Client: The target is a bacterial addiction module antidote protein of the HigA family.

Its sequence is: MQMFDPPHPGEILKEMYLKPLNISVTAFAENIGVRRATVSSLINKKSSITPMMAVRLGKALKTTPDLWLGLQMEYDLWQIKQETRNNKAIENINTLIA

The starting antibody Fv is: VH: QVQLVQSGAEVKKPGSSVKVSCKASGGSISNSIVSWVRQAPGQGLEWMGWILPIYDSTNYAQKFQGRVIITADESSNTAYMELNSLKSEDTAVYYCAKTRDVDSGDLLPILLQPMAIWGQGTMVTVSS VL: DIVLTQTPLSLPVSLGDQASISCRSSQSLYIFFFGSLLHWYLQKPGQSPKLLIYKASNRASGVPDRFSGSGSGTDFTLKISRVEAEDLGVYFCSQNYMGKPPTFGAGTKLELK

The two are predicted to dock like this:
Amino acid sequence: MQMFDPPHPGEILKEMYLKPLNISVTAFAENIGVRRATVSSLINKKSSITPMMAVRLGKALKTTPDLWLGLQMEYDLWQIKQETRNNKAIENINTLIA
Amino acid sequence: QVQLVQSGAEVKKPGSSVKVSCKASGGSISNSIVSWVRQAPGQGLEWMGWILPIYDSTNYAQKFQGRVIITADESSNTAYMELNSLKSEDTAVYYCAKTRDVDSGDLLPILLQPMAIWGQGTMVTVSS
Amino acid sequence: DIVLTQTPLSLPVSLGDQASISCRSSQSLYIFFFGSLLHWYLQKPGQSPKLLIYKASNRASGVPDRFSGSGSGTDFTLKISRVEAEDLGVYFCSQNYMGKPPTFGAGTKLELK
Repeated sequence: MQMFDPPHPGEILKEMYLKPLNISVTAFAENIGVRRATVSSLINKKSSITPMMAVRLGKALKTTPDLWLGLQMEYDLWQIKQETRNNKAIENINTLIA
Repeated sequence: QVQLVQSGAEVKKPGSSVKVSCKASGGSISNSIVSWVRQAPGQGLEWMGWILPIYDSTNYAQKFQGRVIITADESSNTAYMELNSLKSEDTAVYYCAKTRDVDSGDLLPILLQPMAIWGQGTMVTVSS
Repeated sequence: DIVLTQTPLSLPVSLGDQASISCRSSQSLYIFFFGSLLHWYLQKPGQSPKLLIYKASNRASGVPDRFSGSGSGTDFTLKISRVEAEDLGVYFCSQNYMGKPPTFGAGTKLELK
């Protein structure tokens, strides 16, 4: 599997669920029991999917929580890979297993 | 085997409208994306918009926003594309294209399917 | 919009030749677990397009194994190991990446020398 610039899970929520279903941010936040600002922050890529949010999304959208956590994990690992390219602190970590 | 059969060729005057039908057989349009794509003579393919009938969800290319209306009648298993205010540059073959049916409650697999099944095309000629 | 650039635009061949067509995307087409949302179509003269390859490398049902697709991210290739007369026509790459309008490459005409 080759991961390359994966989308933020908030973008998936907005573009693949809220828009096609014609659901407002306000209505969605009310349905899943969170503040509007919480959903807005997520779809604008300013916050991460927590395990509790993954459970709420899974219930509302008929997915597993694992889908949302997997999307977040791939995004985070890609972001770290970009930030640590040529990072001496990471490069200096010794491999301890033969 | 799913087939899409489109309505026949049309000749239109500038300023008028056209409505092309796309009837599916051997499968349902309800849980699939039906797209409309056009091809001007000697030109490439241009996406116009799609409908996801089960949610009555539509998405239009910005170029056609305000001129195109895509609808579906699930009871007749037929999708429609209406293009208004026709111009000579709208002369093209118009295709409907459909994703395969997905037996899943998750919307994401539906939205990520390619346009797998194509109608035969409908020639629309706009001339004075 | 996502731009797909196909090369070459015309590919003259003899029957039995290997053919290779490139498609480059202006941005990544990758989505978690779904792969790269890049598809290949063949439009034979007077016909509608037909799906050959979906998600970069998967052959559609009924497509011969002489057709193969490869690539990831932004660079994709369609190969025909031994061109037959029925393979002549125009090949298009297409994408349906999330949140963006679907687009098509300009096409590659596979024709006899």

Where is the site?

Consultant: It spans the target's N-terminal loop, helical residues around M16, Y17, P20 and L21, and a stretch from L61 to E74. Numbering is sequential along each chain. All structures and outcomes here are computed predictions, untested by experiment. Each candidate is made from the best design so far, called the parent.

Client: What happens with heavy D106->E, heavy L108->I and light Y30->I?

Consultant: This candidate comes out behind in the prediction. Heavy I108 still meets target M16 and Y17, but light I30 loses target M3, heavy E106 loses a faint touch on target K62, and heavy S57 stops resting against target P20. No single replacement can be blamed.

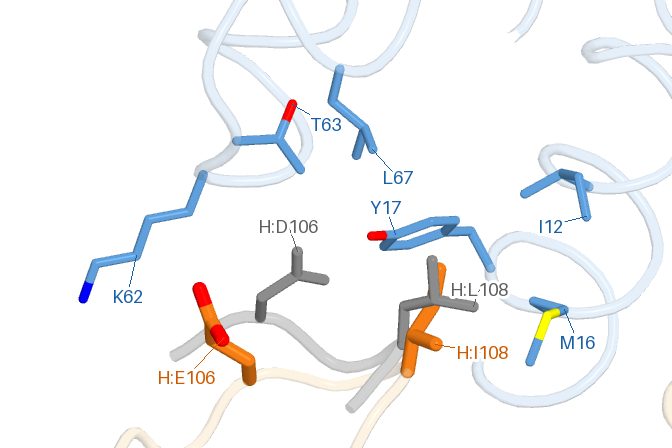
Heavy L108->I and D106->E near target M16, Y17 and K62, with old side chains gray, new ones orange and target residues blue. The close-ups each come from a single predicted structure, whose polar contacts are dashed; only those that persist from model to model count as bonds in the text.

Client: And heavy G105->L with heavy P109->A?

Consultant: The pair comes out ahead and becomes the parent. Heavy 105 only grazes target K62, before and after, and heavy 109 has no lasting contact either way, so the contacts leave the gain unexplained.

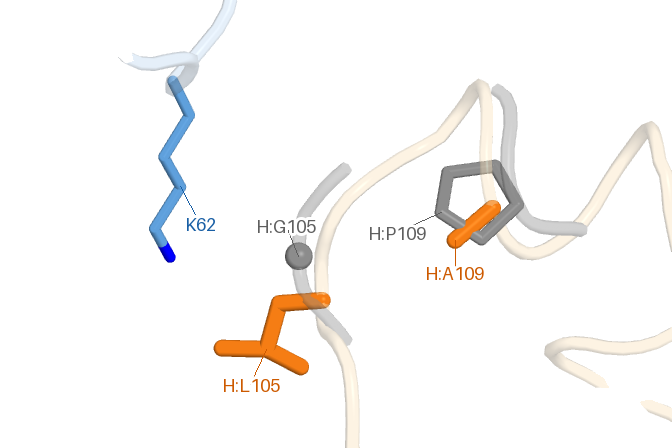
Heavy G105->L and P109->A, shown with target K62.

Client: What about light F32->Y and light M98->I?

Consultant: They come out behind the new parent. Light I98 keeps target I12 and M16, while light Y32 holds target G70 and E74 but loses L71 and M73. Light I31 gains target M3, but heavy L112 leaves target M16, and hydrogen bonds from light S28 to the target F4 backbone and light Y30 to target E74 disappear.

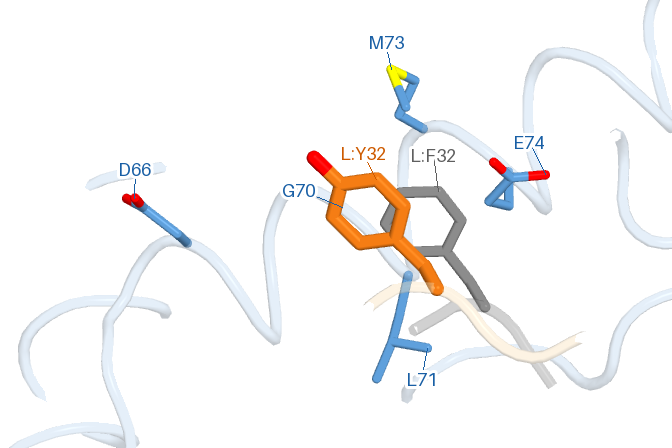
Light F32->Y beside target G70, L71, M73 and E74.

Client: How does light Y30->W fare?

Consultant: It comes out about level, so the parent stays. The larger ring adds target M1 and P6 to its contacts with M3 and E74, but gives up the hydrogen bond to E74. The two effects may cancel.

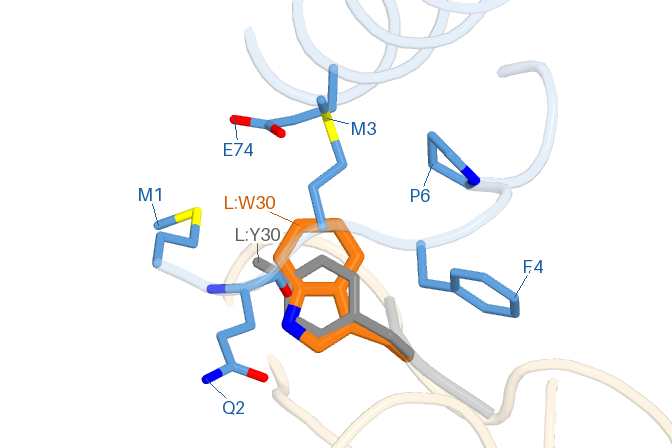
Light Y30->W among target M1, M3, P6 and E74.

Client: And light Y97->G?

Consultant: The prediction puts it behind. The tyrosine only brushes target P7, yet with glycine that touch goes and light Y30 loses target E74 too. The ring may help support the neighboring loops.

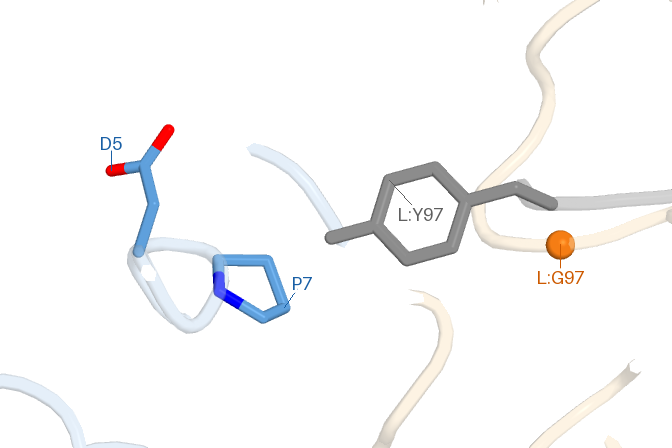
Light Y97->G near target D5 and P7.

Client: What does heavy L112->D do?

Consultant: It comes out far behind. The leucine lies against target M16, whereas with aspartate the antibody cannot be placed reliably. Burying a charge against methionine is probably costly.

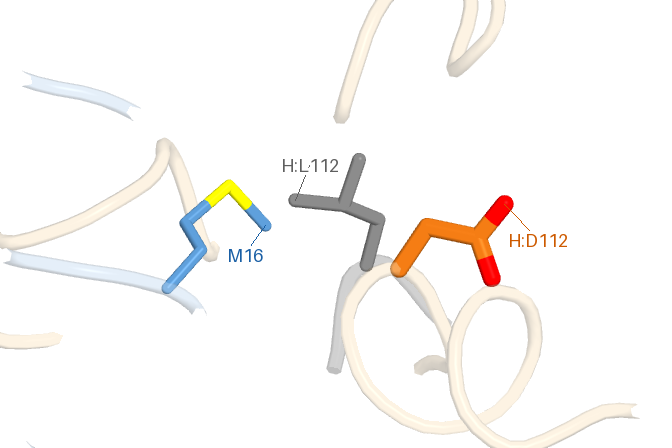
Heavy L112->D with target M16.

Client: What about heavy L111->I with light S28->I?

Consultant: This pair falls behind. Heavy I111 covers target M16 and P20 as leucine does. Light I28 still touches target F4 but, lacking serine's hydroxyl, makes no hydrogen bond to its backbone. Light Y30 also loses target E74.

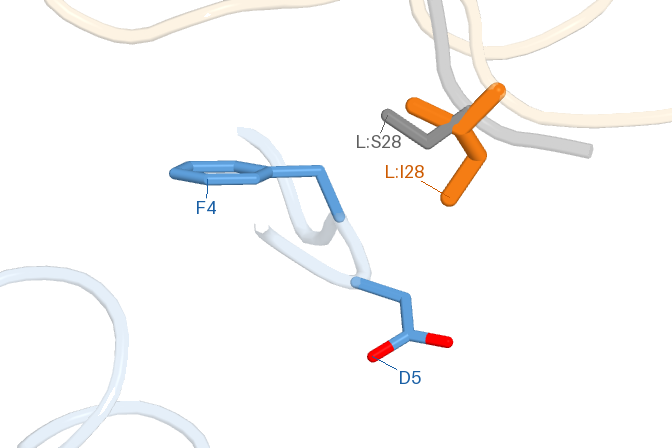
Light S28->I beside target F4 and D5.

Client: And heavy Y55->F?

Consultant: It comes out behind in the prediction. Either ring rests on target L21, but light Y30 again parts from target E74. The local contacts do not show why the hydroxyl matters.

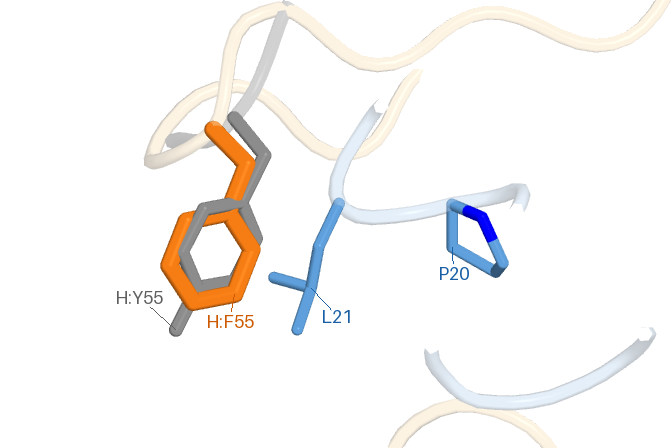
Heavy Y55->F near target P20 and L21.

Client: How do heavy L107->F and light F34->W do?

Consultant: Together they land behind the parent. Heavy F107 adds target P20 to Y17 and L21, but light W34 loses a slight contact with target L67. Hydrogen bonds from heavy D106 to target Y17 and light Y30 to target E74 also go, perhaps because the bulkier rings displace their neighbors.

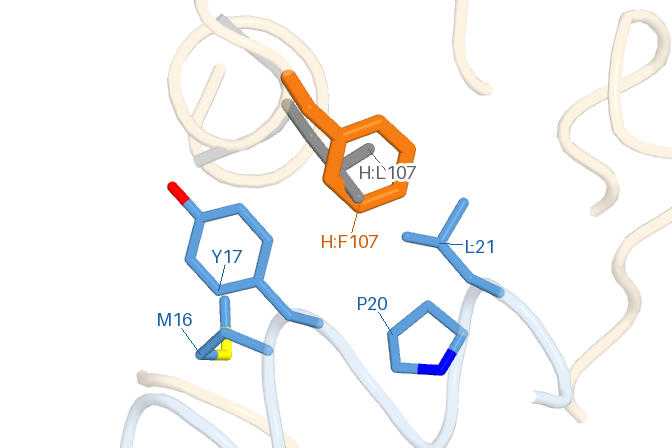
Heavy L107->F among target Y17, P20 and L21.

Client: What about heavy Y55->R?

Consultant: The prediction places it far behind. Where tyrosine sits against target L21, arginine yields no dependable model of the complex. A flexible, charged side chain seems poorly suited to that nonpolar spot.

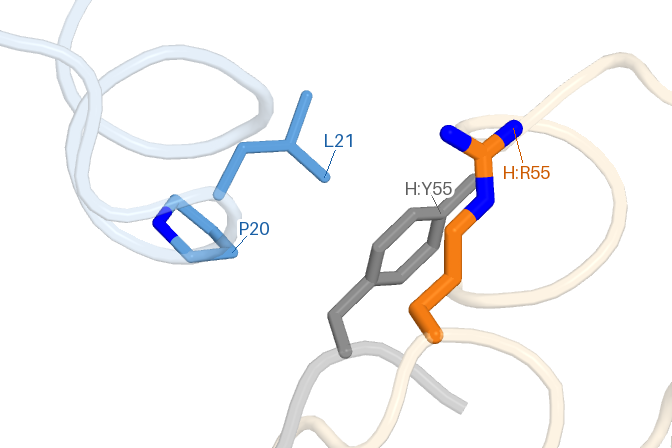
Heavy Y55->R with target P20 and L21.

Client: And heavy S57->D with heavy L108->F?

Consultant: They come out far behind, with no trustworthy placement on the target. In the parent, heavy S57 hydrogen-bonds to the target P20 backbone and heavy L108 nestles against target M16 and Y17. Aspartate cannot normally donate that bond, and phenylalanine may be too large; either could be responsible.

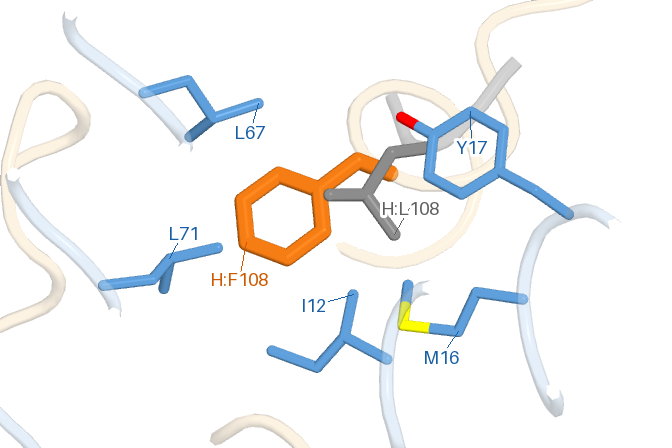
Heavy L108->F among target M16, Y17 and L67.

Client: What happens with heavy L111->Q?

Consultant: It comes out ahead and is carried forward as the parent. Leucine touches target M16 and P20; glutamine gives up P20, stays against M16 and hydrogen-bonds to its backbone. That bond plausibly outweighs the ones lost by light S28 and Y30.

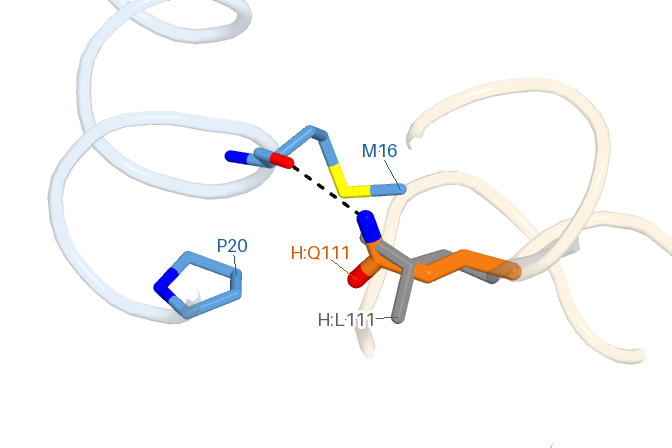
Heavy L111->Q beside target M16 and P20.

Client: And heavy V34->I with heavy Q111->A?

Consultant: This candidate falls far behind. Heavy A111 loses the hydrogen bond and scarcely reaches target M16. That is the likelier cause, although heavy 34, which has no stable target contact in either form, could act indirectly.

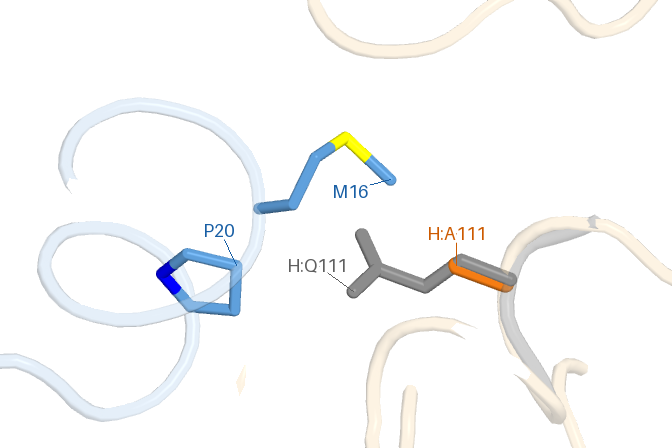
Heavy Q111->A beside target M16 and P20.

Client: How about heavy D106->H?

Consultant: It comes out behind. Histidine trades aspartate's hydrogen bond to target Y17 for contact with target T63, while heavy L108 loses target L67 and light I31 gains target M3. A short carboxylate may suit the tyrosine best.

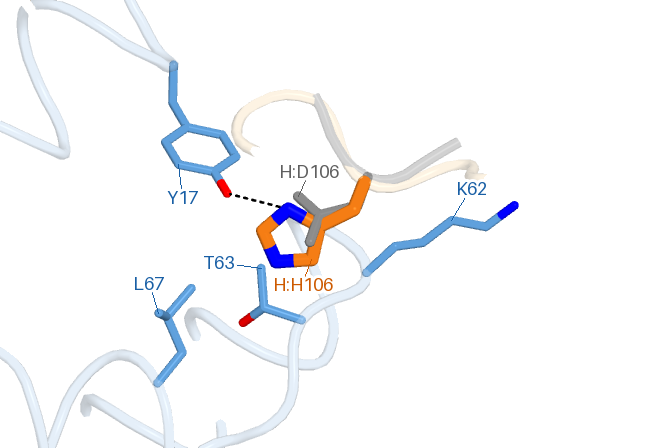
Heavy D106->H near target Y17 and T63.

Client: What about heavy L107->I, light F32->Y and light F33->S?

Consultant: These come out ahead in the prediction, and all three enter the parent. Heavy I107 adds target P20 to Y17 and L21. Light Y32 keeps target G70 and E74, drops M73 and gains M3 and L67. Light S33 largely gives up target D66 and L67, and heavy L108 also leaves L67, while heavy L105 and D106 settle against target K62 and Y17. Light F32->Y was also in a losing candidate, so its value may depend on context, and no replacement earns the credit alone.

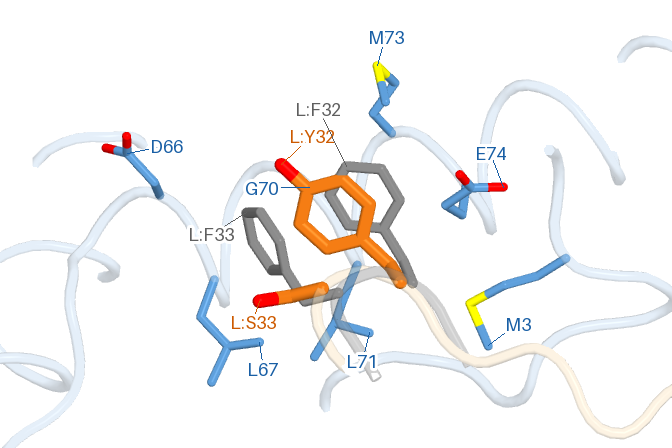
Light F32->Y and F33->S among target M3, L67, G70 and E74.

Client: And heavy Y55->L, light Y32->N and light F34->G?

Consultant: They come out far behind, and the modelled complex becomes uncertain. Three rings go at once: heavy Y55 from target L21, light Y32 from its broad patch and light F34 from the edge of target L67. Smaller side chains probably cannot cover that surface.

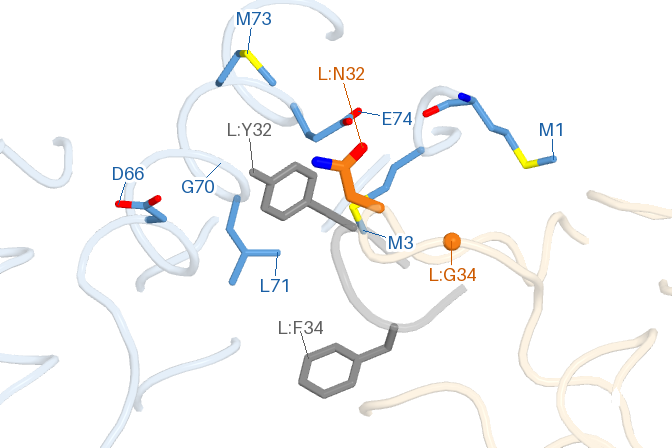
Light Y32->N and F34->G, laid onto the parent's pose, near target M3, G70 and E74.

Client: What does heavy I107->T do?

Consultant: It ends up behind. Threonine keeps target Y17 but loses P20 and L21, suggesting it is too small and polar to span them. Heavy L105, heavy D106 and light Y32 also lose some packing, though light S28 gains contact with target F4.

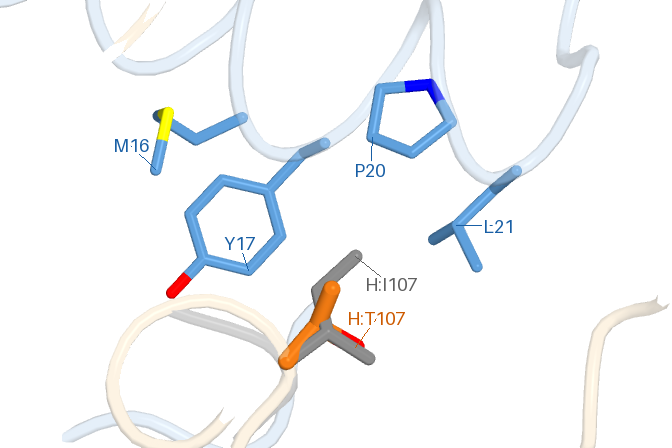
Heavy I107->T among target Y17, P20 and L21.

Client: Which design is best overall?

Consultant: The one with heavy G105->L, L107->I, P109->A and L111->Q, plus light F32->Y and F33->S. It comes out far ahead of the start, with a confidently predicted interface.

Its sequence is: VH: QVQLVQSGAEVKKPGSSVKVSCKASGGSISNSIVSWVRQAPGQGLEWMGWILPIYDSTNYAQKFQGRVIITADESSNTAYMELNSLKSEDTAVYYCAKTRDVDSLDILAIQLQPMAIWGQGTMVTVSS VL: DIVLTQTPLSLPVSLGDQASISCRSSQSLYIYSFGSLLHWYLQKPGQSPKLLIYKASNRASGVPDRFSGSGSGTDFTLKISRVEAEDLGVYFCSQNYMGKPPTFGAGTKLELK

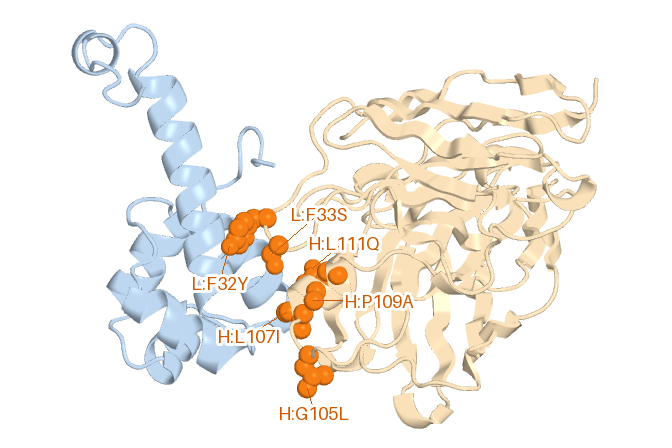
The whole final complex, target pale blue and binder pale orange, with side chains that differ from the start as orange spheres.

Client: So what does this target want from a binder?

Consultant: The predictions favor nonpolar cover over target M16, Y17, P20 and L21, supplied by aliphatic side chains at heavy 107 and 108 and tyrosine at heavy 55. Around that patch they favor hydrogen bonds: heavy D106 to target Y17, heavy Q111 to the target M16 backbone and heavy S57 to the target P20 backbone.

On the light chain, they favor an aromatic ring at 30 over the target's N-terminus and another at 32 across target M3, L67, G70 and E74, with light M98 against target P7, I12 and M16.

They disfavor arginine at heavy 55, aspartate at heavy 112, histidine at heavy 106, threonine at heavy 107 and glycine at light 97. Extra bulk at heavy 108 and a shortened heavy 111 also look unfavorable, though each appears only alongside another replacement.